# Side-chain chemistry at a nanobody interface with N5-carboxyaminoimidazole ribonucleotide mutase

This site on N5-carboxyaminoimidazole ribonucleotide mutase poses a problem of mixed chemistry. A helical face sets hydrophobic side chains among charged and polar ones, with a strand and a lysine-rich loop nearby. A nanobody must cover the greasy patches without stranding polar groups. All structures and outcomes described here come from structure prediction, and no binding was measured.

Target sequence: MEYSKKPLIGIIMGSVSDSRIMQNASWILDEYKIKHEDQIVSAHRTPTRLIEYAKHAETKGFKVIIAGAGGAAHLPGMIASHTIIPVIGVPILIYNDKSPKKYDKKFSAFEGIDSLLSITEMPSGSPVGAVGIDKASDAGIYAVKLLANEFPDLKSKLKTKCKDTS

Starting nanobody: QVQLQESGGGLVQAGGSLRLSCAASGNIFSRNEMGWYRQAPGKEREFVASIFSRGMTLYADSVKGRFTISRDNAKNTVYLQMNSLKPEDTAVYYCAVILPPGLYSDGFDTYWGQGTQVTVSS

Predicted structure:
Amino acid sequence: MEYSKKPLIGIIMGSVSDSRIMQNASWILDEYKIKHEDQIVSAHRTPTRLIEYAKHAETKGFKVIIAGAGGAAHLPGMIASHTIIPVIGVPILIYNDKSPKKYDKKFSAFEGIDSLLSITEMPSGSPVGAVGIDKASDAGIYAVKLLANEFPDLKSKLKTKCKDTS
Amino acid sequence: QVQLQESGGGLVQAGGSLRLSCAASGNIFSRNEMGWYRQAPGKEREFVASIFSRGMTLYADSVKGRFTISRDNAKNTVYLQMNSLKPEDTAVYYCAVILPPGLYSDGFDTYWGQGTQVTVSS
């Protein structure tokens, strides 16, 4: 059973190539039966869509926005500066040819750090909460924790799953 | 266990079309990323296309506009429609499913089919 008829969480990313990482957030939300919406919002290609998304997220009923950012992308910060909805940023390590076996984080450590810094070094007043590099499932869990303040059954499910994983 | 079976490969002249199919066993991976990769002799396996559980698609630049990936979740089947084929598309094509190793883990495991040969003659 879903906790709402409308999506409660927006998942956004700058490129479809981020979807392999960001789908882990969606997988977590599906496990908790939380309706959510995934969108590509590229500030470079469609800057007006980013502003429109941020301004309309409140009217869509979103409680949390999970935003993925590969490279030096500023998507999480840009969304956060245009909405009061909490933003959870996921820094993403860029995968050059999208091969499951080709990329090793050891060879790309600075790309992940650039993404993390672009999220955490926002100007004062527009904070973004960040999870670890490629930790999209943790962003999903964090979003569930934020929703649990509103939904007692969700809080109980969280407590049960935390005991099973400890 | 994950089992993937490709079909639809063969010999085709340049400019022609083929449609690859990949039947997957089990219902759980129908909610995961499915993809097509290819490997020409003496070369590394390379990405061709992916379709994610929520419908977004991704293509290698070399096939964008010519190939279309789709899925039928009721049949646990992913398809690759290949149009305007070129001799450079000659390769063994592999179906793949990408699964998380566990619900709360951010890694992934890739499971491969046996491959189907596509040969494009000039």

Numbering runs sequentially along each chain and follows no antibody scheme. Replacements are always in the binder, and target residues are labelled as such. Each mutant is made from the best design so far and compared with it.

## P100V and T110I

In the binder's CDR3, P100 rests against target W27, while T110 has no lasting contact. With both replaced, predicted affinity is lower. The binder shifts, bringing V100 onto target R20 and I110 onto target P100, and binder L103 and Y104 lose helix contacts. The proline may help shape CDR3, although this pair cannot isolate its role.

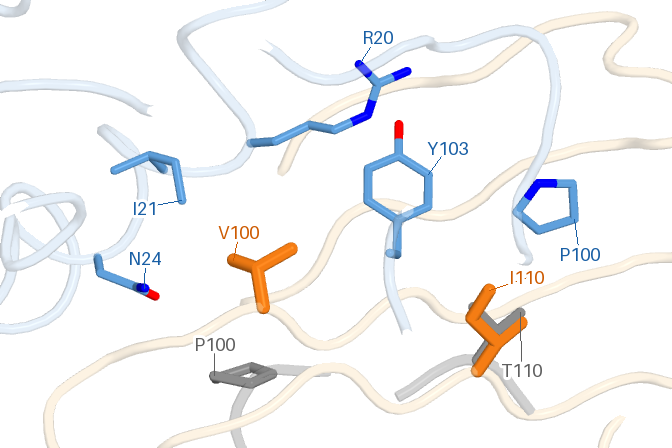
P100V and T110I near target R20, N24 and P100, with the old binder overlaid on the new pose; old side chains are gray, new ones orange and target residues blue. These views use one predicted model apiece and draw its polar contacts as dashes; the discussion ignores those that don't recur across predictions.

## T57S and P100V

The same replacement of the proline that lies on target W27 is now paired with one at CDR2 T57, which grazes target V16. Predicted affinity is much lower. S57 remains marginal, while V100 again moves to target R20 and binder L103 and Y104 lose the same contacts. The repetition points toward P100V, though the contacts do not explain the larger penalty.

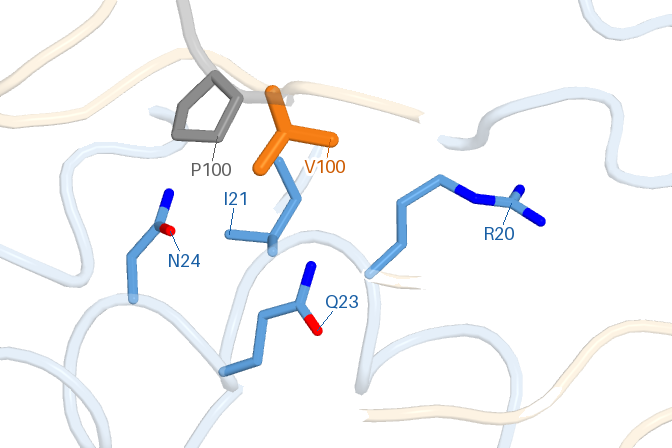
P100V near target R20, Q23 and N24, with the old binder overlaid on the new pose.

## M56N and L103P

Binder M56, in CDR2, lies against I40 of the target strand, and L103, in CDR3, covers target I28 and E31. This mutant has far lower predicted affinity. N56 trades its packing for a hydrogen bond to target S19, and P103 only skims the helix. Lost nonpolar contact at either position could be responsible.

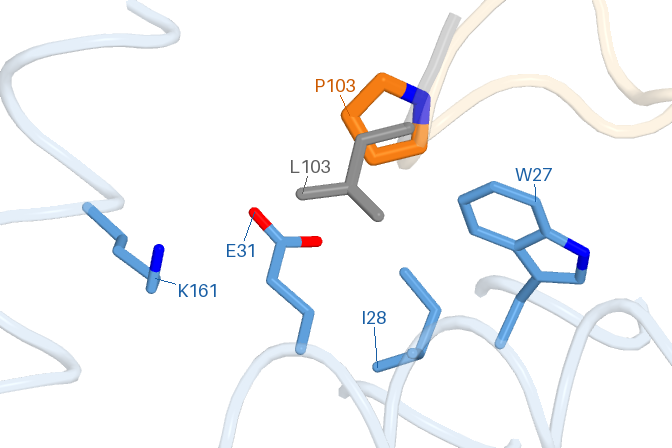
L103P beside target W27, I28 and E31.

## R54Q and L103Y

CDR2 R54 forms salt bridges with target D30 and D38 and bonds to the backbone of target H36; binder L103 sits on target I28 and E31. The replacements lower predicted affinity. Q54 hydrogen-bonds to target S19, but a neutral amide cannot pair with the acids as arginine does. Y103 of the binder finds no stable contact, so both changes may contribute.

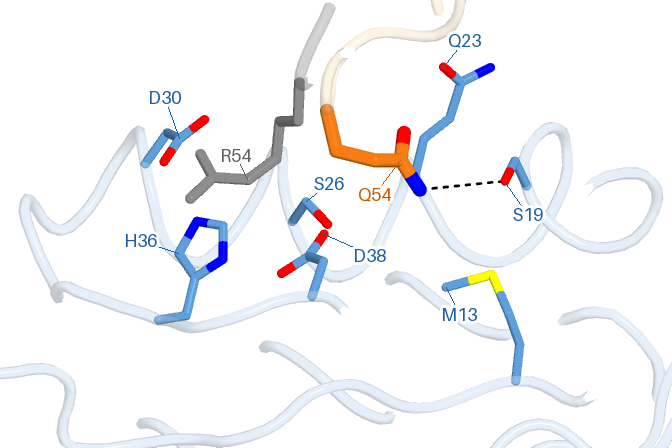
R54Q among target S19, Q23, D30, H36 and D38.

## F29S and D109Y

Neither F29 in CDR1 nor D109 in CDR3 touches the target consistently. Predicted affinity is nevertheless lower when both are replaced. S29 stays free and Y109 brushes target D97, but the binder shifts and its R54 loses the salt bridge to target D38. The effect appears indirect, perhaps through loop conformation.

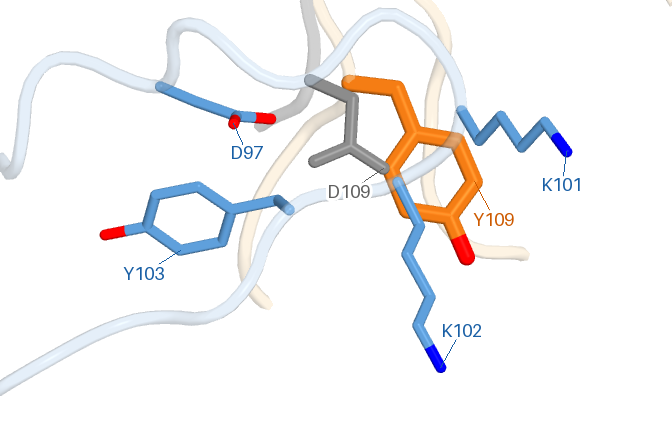
D109Y near target D97, K101 and K102, with the old binder overlaid on the new pose.

## D106E and T110S

CDR3 D106 hydrogen-bonds to target S137 and the backbone at target A136 and S137, despite the like charge of nearby target D138. Binder T110 makes no stable contact. Predicted affinity drops sharply, and the mutant cannot be placed reliably. Glutamate may be too long for those bonds, but no dependable structure supports the idea.

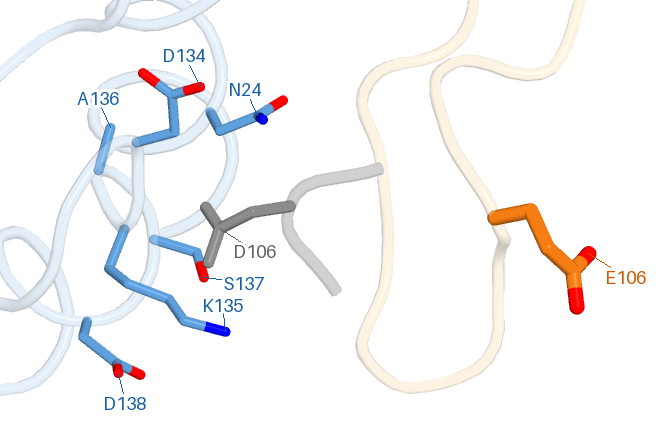
D106E near target A136, S137 and D138, with the mutant overlaid on the earlier pose.

## R31L and L103W

CDR1 R31 only grazes target W27, whereas binder L103 lies on target I28 and E31. Predicted affinity is essentially unchanged, and the mutant is not kept. L31 remains peripheral. W103 extends to target Y32 and K161, but binder Y104 loses its hold on target I28 and Y32, so the larger ring may simply take over from its neighbour.

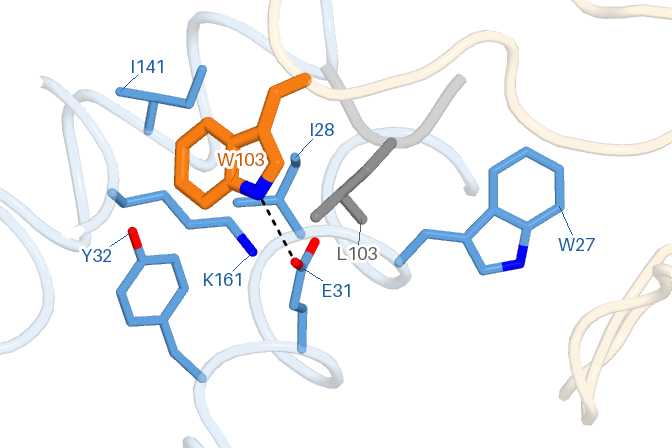
L103W beside target I28, E31, Y32 and K161.

## E33N, Y104Q and D106E

CDR1 E33 pairs with target R20 and bonds to target Q23. In CDR3, Y104 lies against target I28, I141, K161 and T165 and bonds to target Y32, while D106 bonds around target S137. The triple mutant has much lower predicted affinity and no trustworthy binding pose. A salt bridge, an aromatic ring and a short acid disappear together, so their costs cannot be separated.

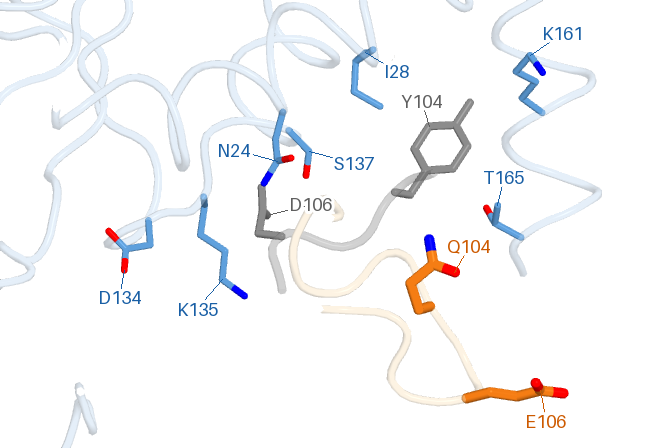
D106E and Y104Q near target I28, S137 and K161, with the mutant overlaid on the earlier pose.

## F29H and R31H

In CDR1, F29 has no lasting contact and R31 merely skims target W27. With histidine at both positions, predicted affinity is higher, and this becomes the best design so far. H29 settles on target W27. H31 lies along target Q23, S26, W27 and D30, hydrogen-bonding to the serine and the aspartate. Imidazole probably suits this patch because it offers both a flat face and polar nitrogens, although neither replacement is tested alone.

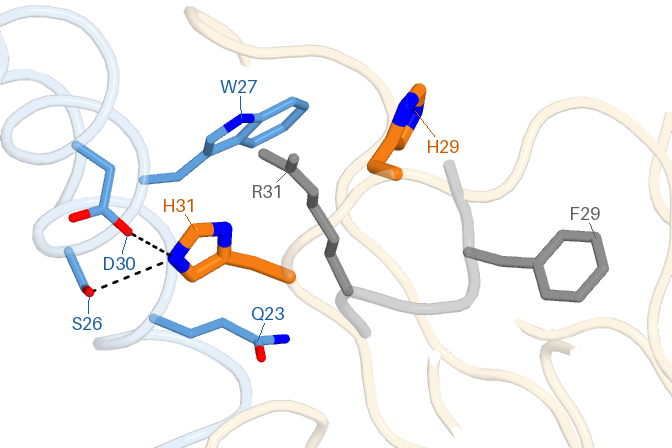
R31H and F29H against target Q23, S26, W27 and D30, with the old binder overlaid on the new pose.

## H29F, E33W and G102Y

Binder H29 now rests on target W27, which CDR3 G102 grazes, and binder E33 keeps its salt bridge to target R20. Aromatic replacements at all three give far lower predicted affinity, with no reliable pose. Losing the charge pair is a plausible cause, as is crowding where glycine allowed a tight turn.

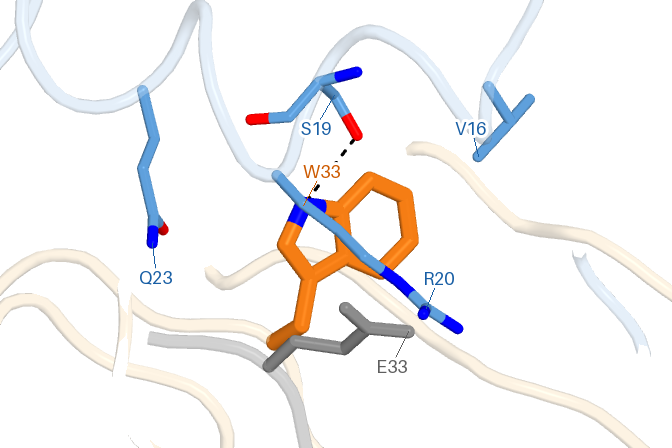
E33W near target V16, S19, R20 and Q23.

## L58N, L103P and S105N

CDR2 L58 contacts target V16 and S17. In CDR3, L103 covers target W27, I28 and E31, and the backbone of S105 bonds to target N24. Predicted affinity is higher, and all three replacements are carried forward with the histidines.

In a shifted pose, N58 retains target V16 and adds a hydrogen bond to target D97. P103 fits against target N24, W27, I28 and S137, while N105 is marginal. Binder Y37 and R54 gain bonds to target K98 and H36, respectively. Because L103P earlier accompanied a large loss, its value probably depends on the pose and the other replacements.

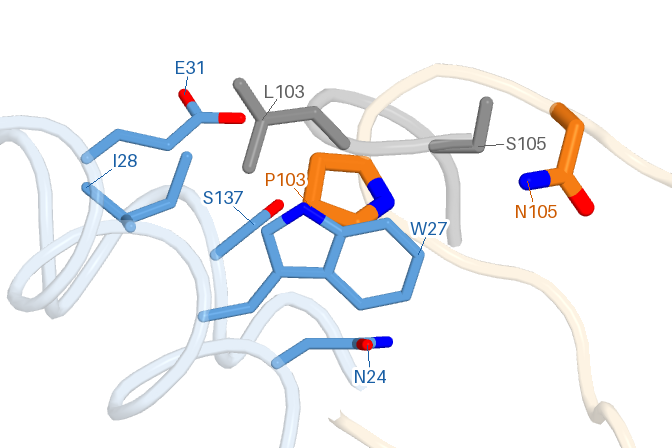
L103P and S105N near target N24, W27, I28 and S137.

## F52I, T57K and I98F

CDR2 F52 spans target V16, S19, R20 and Q23, with binder T57 just reaching target V16. CDR3 I98 contacts target R20 and P100. Here predicted affinity is much lower. The pose shifts, I52 keeps only target S19 and Q23, F98 keeps only target R20, and K57 stays peripheral. Isoleucine probably cannot cover the helix as the broad ring does, though the other replacements may share the cost.

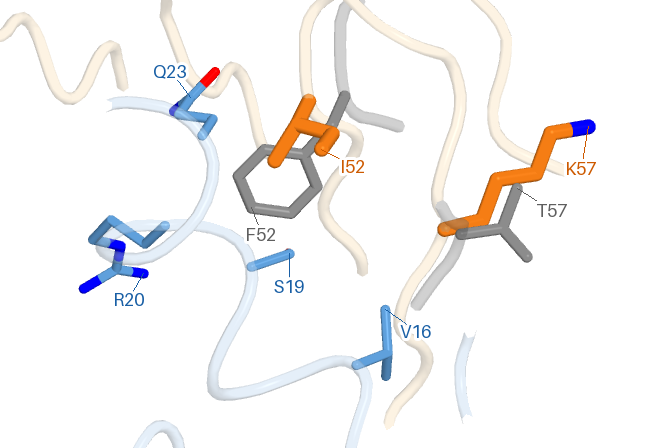
F52I and T57K near target V16, S19, R20 and Q23.

## N32I, R54G and P101L

CDR1 N32 grazes target Q23. Binder R54 bonds to target S26 and H36 and pairs with target D38, while CDR3 P101 touches target Y103 and bonds through its backbone to target N24. A large fall in predicted affinity follows. I32 remains marginal, and neither G54 nor L101 holds a contact. Removing the arginine's polar network is a likely contributor, consistent with the R54Q mutant.

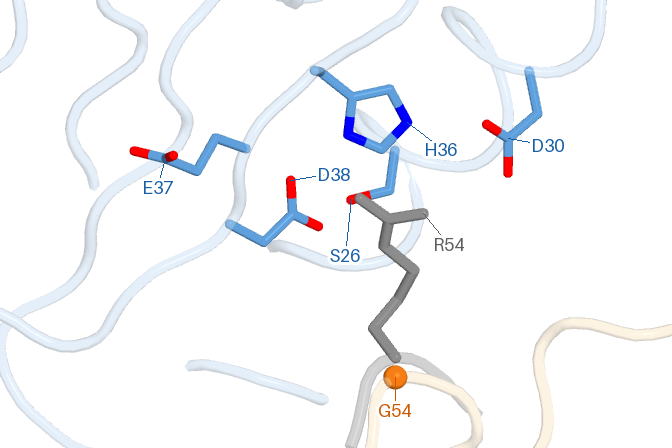
R54G beside target S26, H36 and D38.

## N32L and F108Y

Binder N32 makes only glancing contact with target Q23, and CDR3 F108 lies along target P100, K101 and K102. Predicted affinity is far lower for this pair. Y108 keeps that packing and adds a bond to the backbone of target P100, while L32 makes no stable contact. Binder F52 loses target V16 and binder P103 loses target S137, but these modest changes hardly explain the penalty. Both hydrophobic replacements of N32 occur in poor mutants, suggesting a possible role in loop shape.

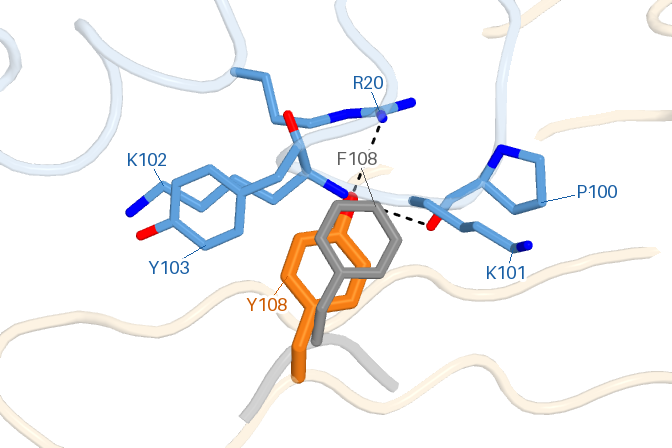
F108Y against target P100, K101 and K102.

## H31R and N58L

Binder H31 bonds to target S26 and D30 and lies on target W27; binder N58 touches target V16 and bonds to target D97. Restoring the starting residues makes predicted affinity much lower. R31 forms a salt bridge with target D30 but leaves target W27, and L58 cannot bond to target D97. The pose shifts and binder R54 loses target H36. The new charge pair apparently fails to repay the lost hydrogen bonds and packing.

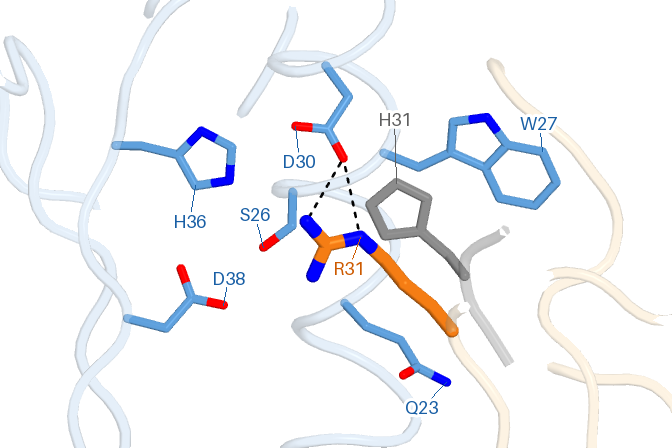
H31R among target S26, W27, D30 and H36.

## F52H and N58V

Binder F52 covers the helix from target V16 to Q23, while binder N58 links target V16 and D97. The result is a steep decline in predicted affinity. The nanobody adopts a different pose, with H52 at target Q23, N24 and W27 and V58 on target R20. The original arrangement may need the nonpolar ring, the amide or both.

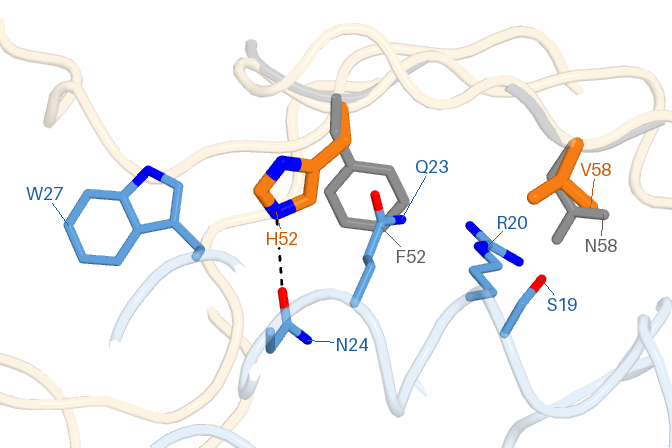
F52H and N58V near target R20, Q23, N24 and W27, with the old binder overlaid on the new pose.

## P101R and Y104I

Binder P101 touches target Y103 and makes a backbone bond to target N24, while binder Y104 now lies against target E31 and bonds to it. Predicted affinity is lower after their replacement. R101 has no stable contact, and I104 only brushes target I28 and S137. Losing the proline's rigidity or the tyrosine's hydroxyl could each loosen CDR3.

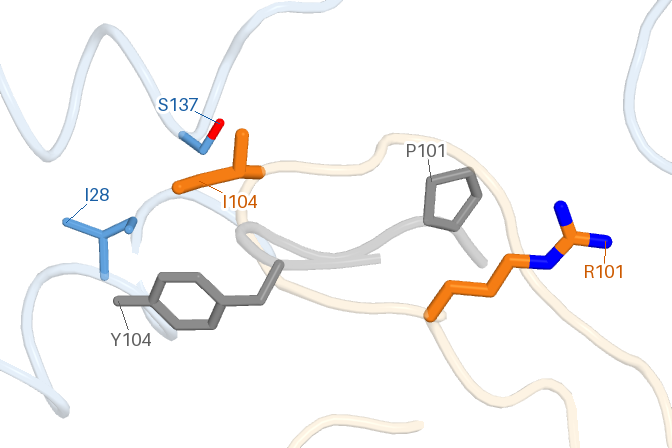
Y104I and P101R with target I28 and S137, the old binder overlaid on the new pose.

## What the predictions favor

The best design overall carries F29H, R31H, L58N, L103P and S105N. Its predicted affinity is far higher than that of the starting nanobody, and its interface is modelled with confidence.

Final nanobody: QVQLQESGGGLVQAGGSLRLSCAASGNIHSHNEMGWYRQAPGKEREFVASIFSRGMTNYADSVKGRFTISRDNAKNTVYLQMNSLKPEDTAVYYCAVILPPGPYNDGFDTYWGQGTQVTVSS

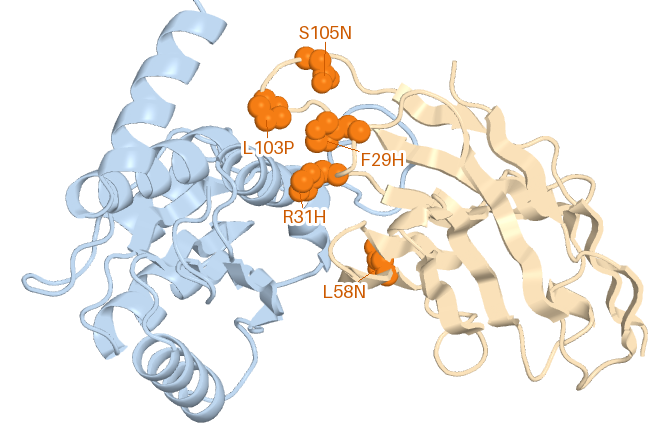
The final complex, with the target pale blue, the binder pale orange and side chains that differ from the start as orange spheres.

Because replacements come in groups, individual preferences remain inferences. On the helix, the predictions favor histidines at binder positions 29 and 31 for target W27, S26 and D30, an acid at 33 for target R20, and a broad nonpolar ring at 52. At the strand, they favor arginine at 54 for target H36 and D38, and methionine at 56 over target I40.

The target loop is best met by asparagine at binder position 58, bonding to target D97, with framework Y37, F47 and W112 and CDR3 I98 and F108 supplying packing. Elsewhere in CDR3, the favored arrangement keeps prolines at 100 and 101, tyrosine at 104 beside target E31 and, in this pose, proline at 103.

The predictions disfavor removing the charges at binder positions 33 and 54, replacing F52, or putting hydrophobic side chains at 32 and 58 in the final design. Lengthening D106 also warrants caution. Added bulk or an extra polar bond offers little when neighbouring contacts are lost in exchange.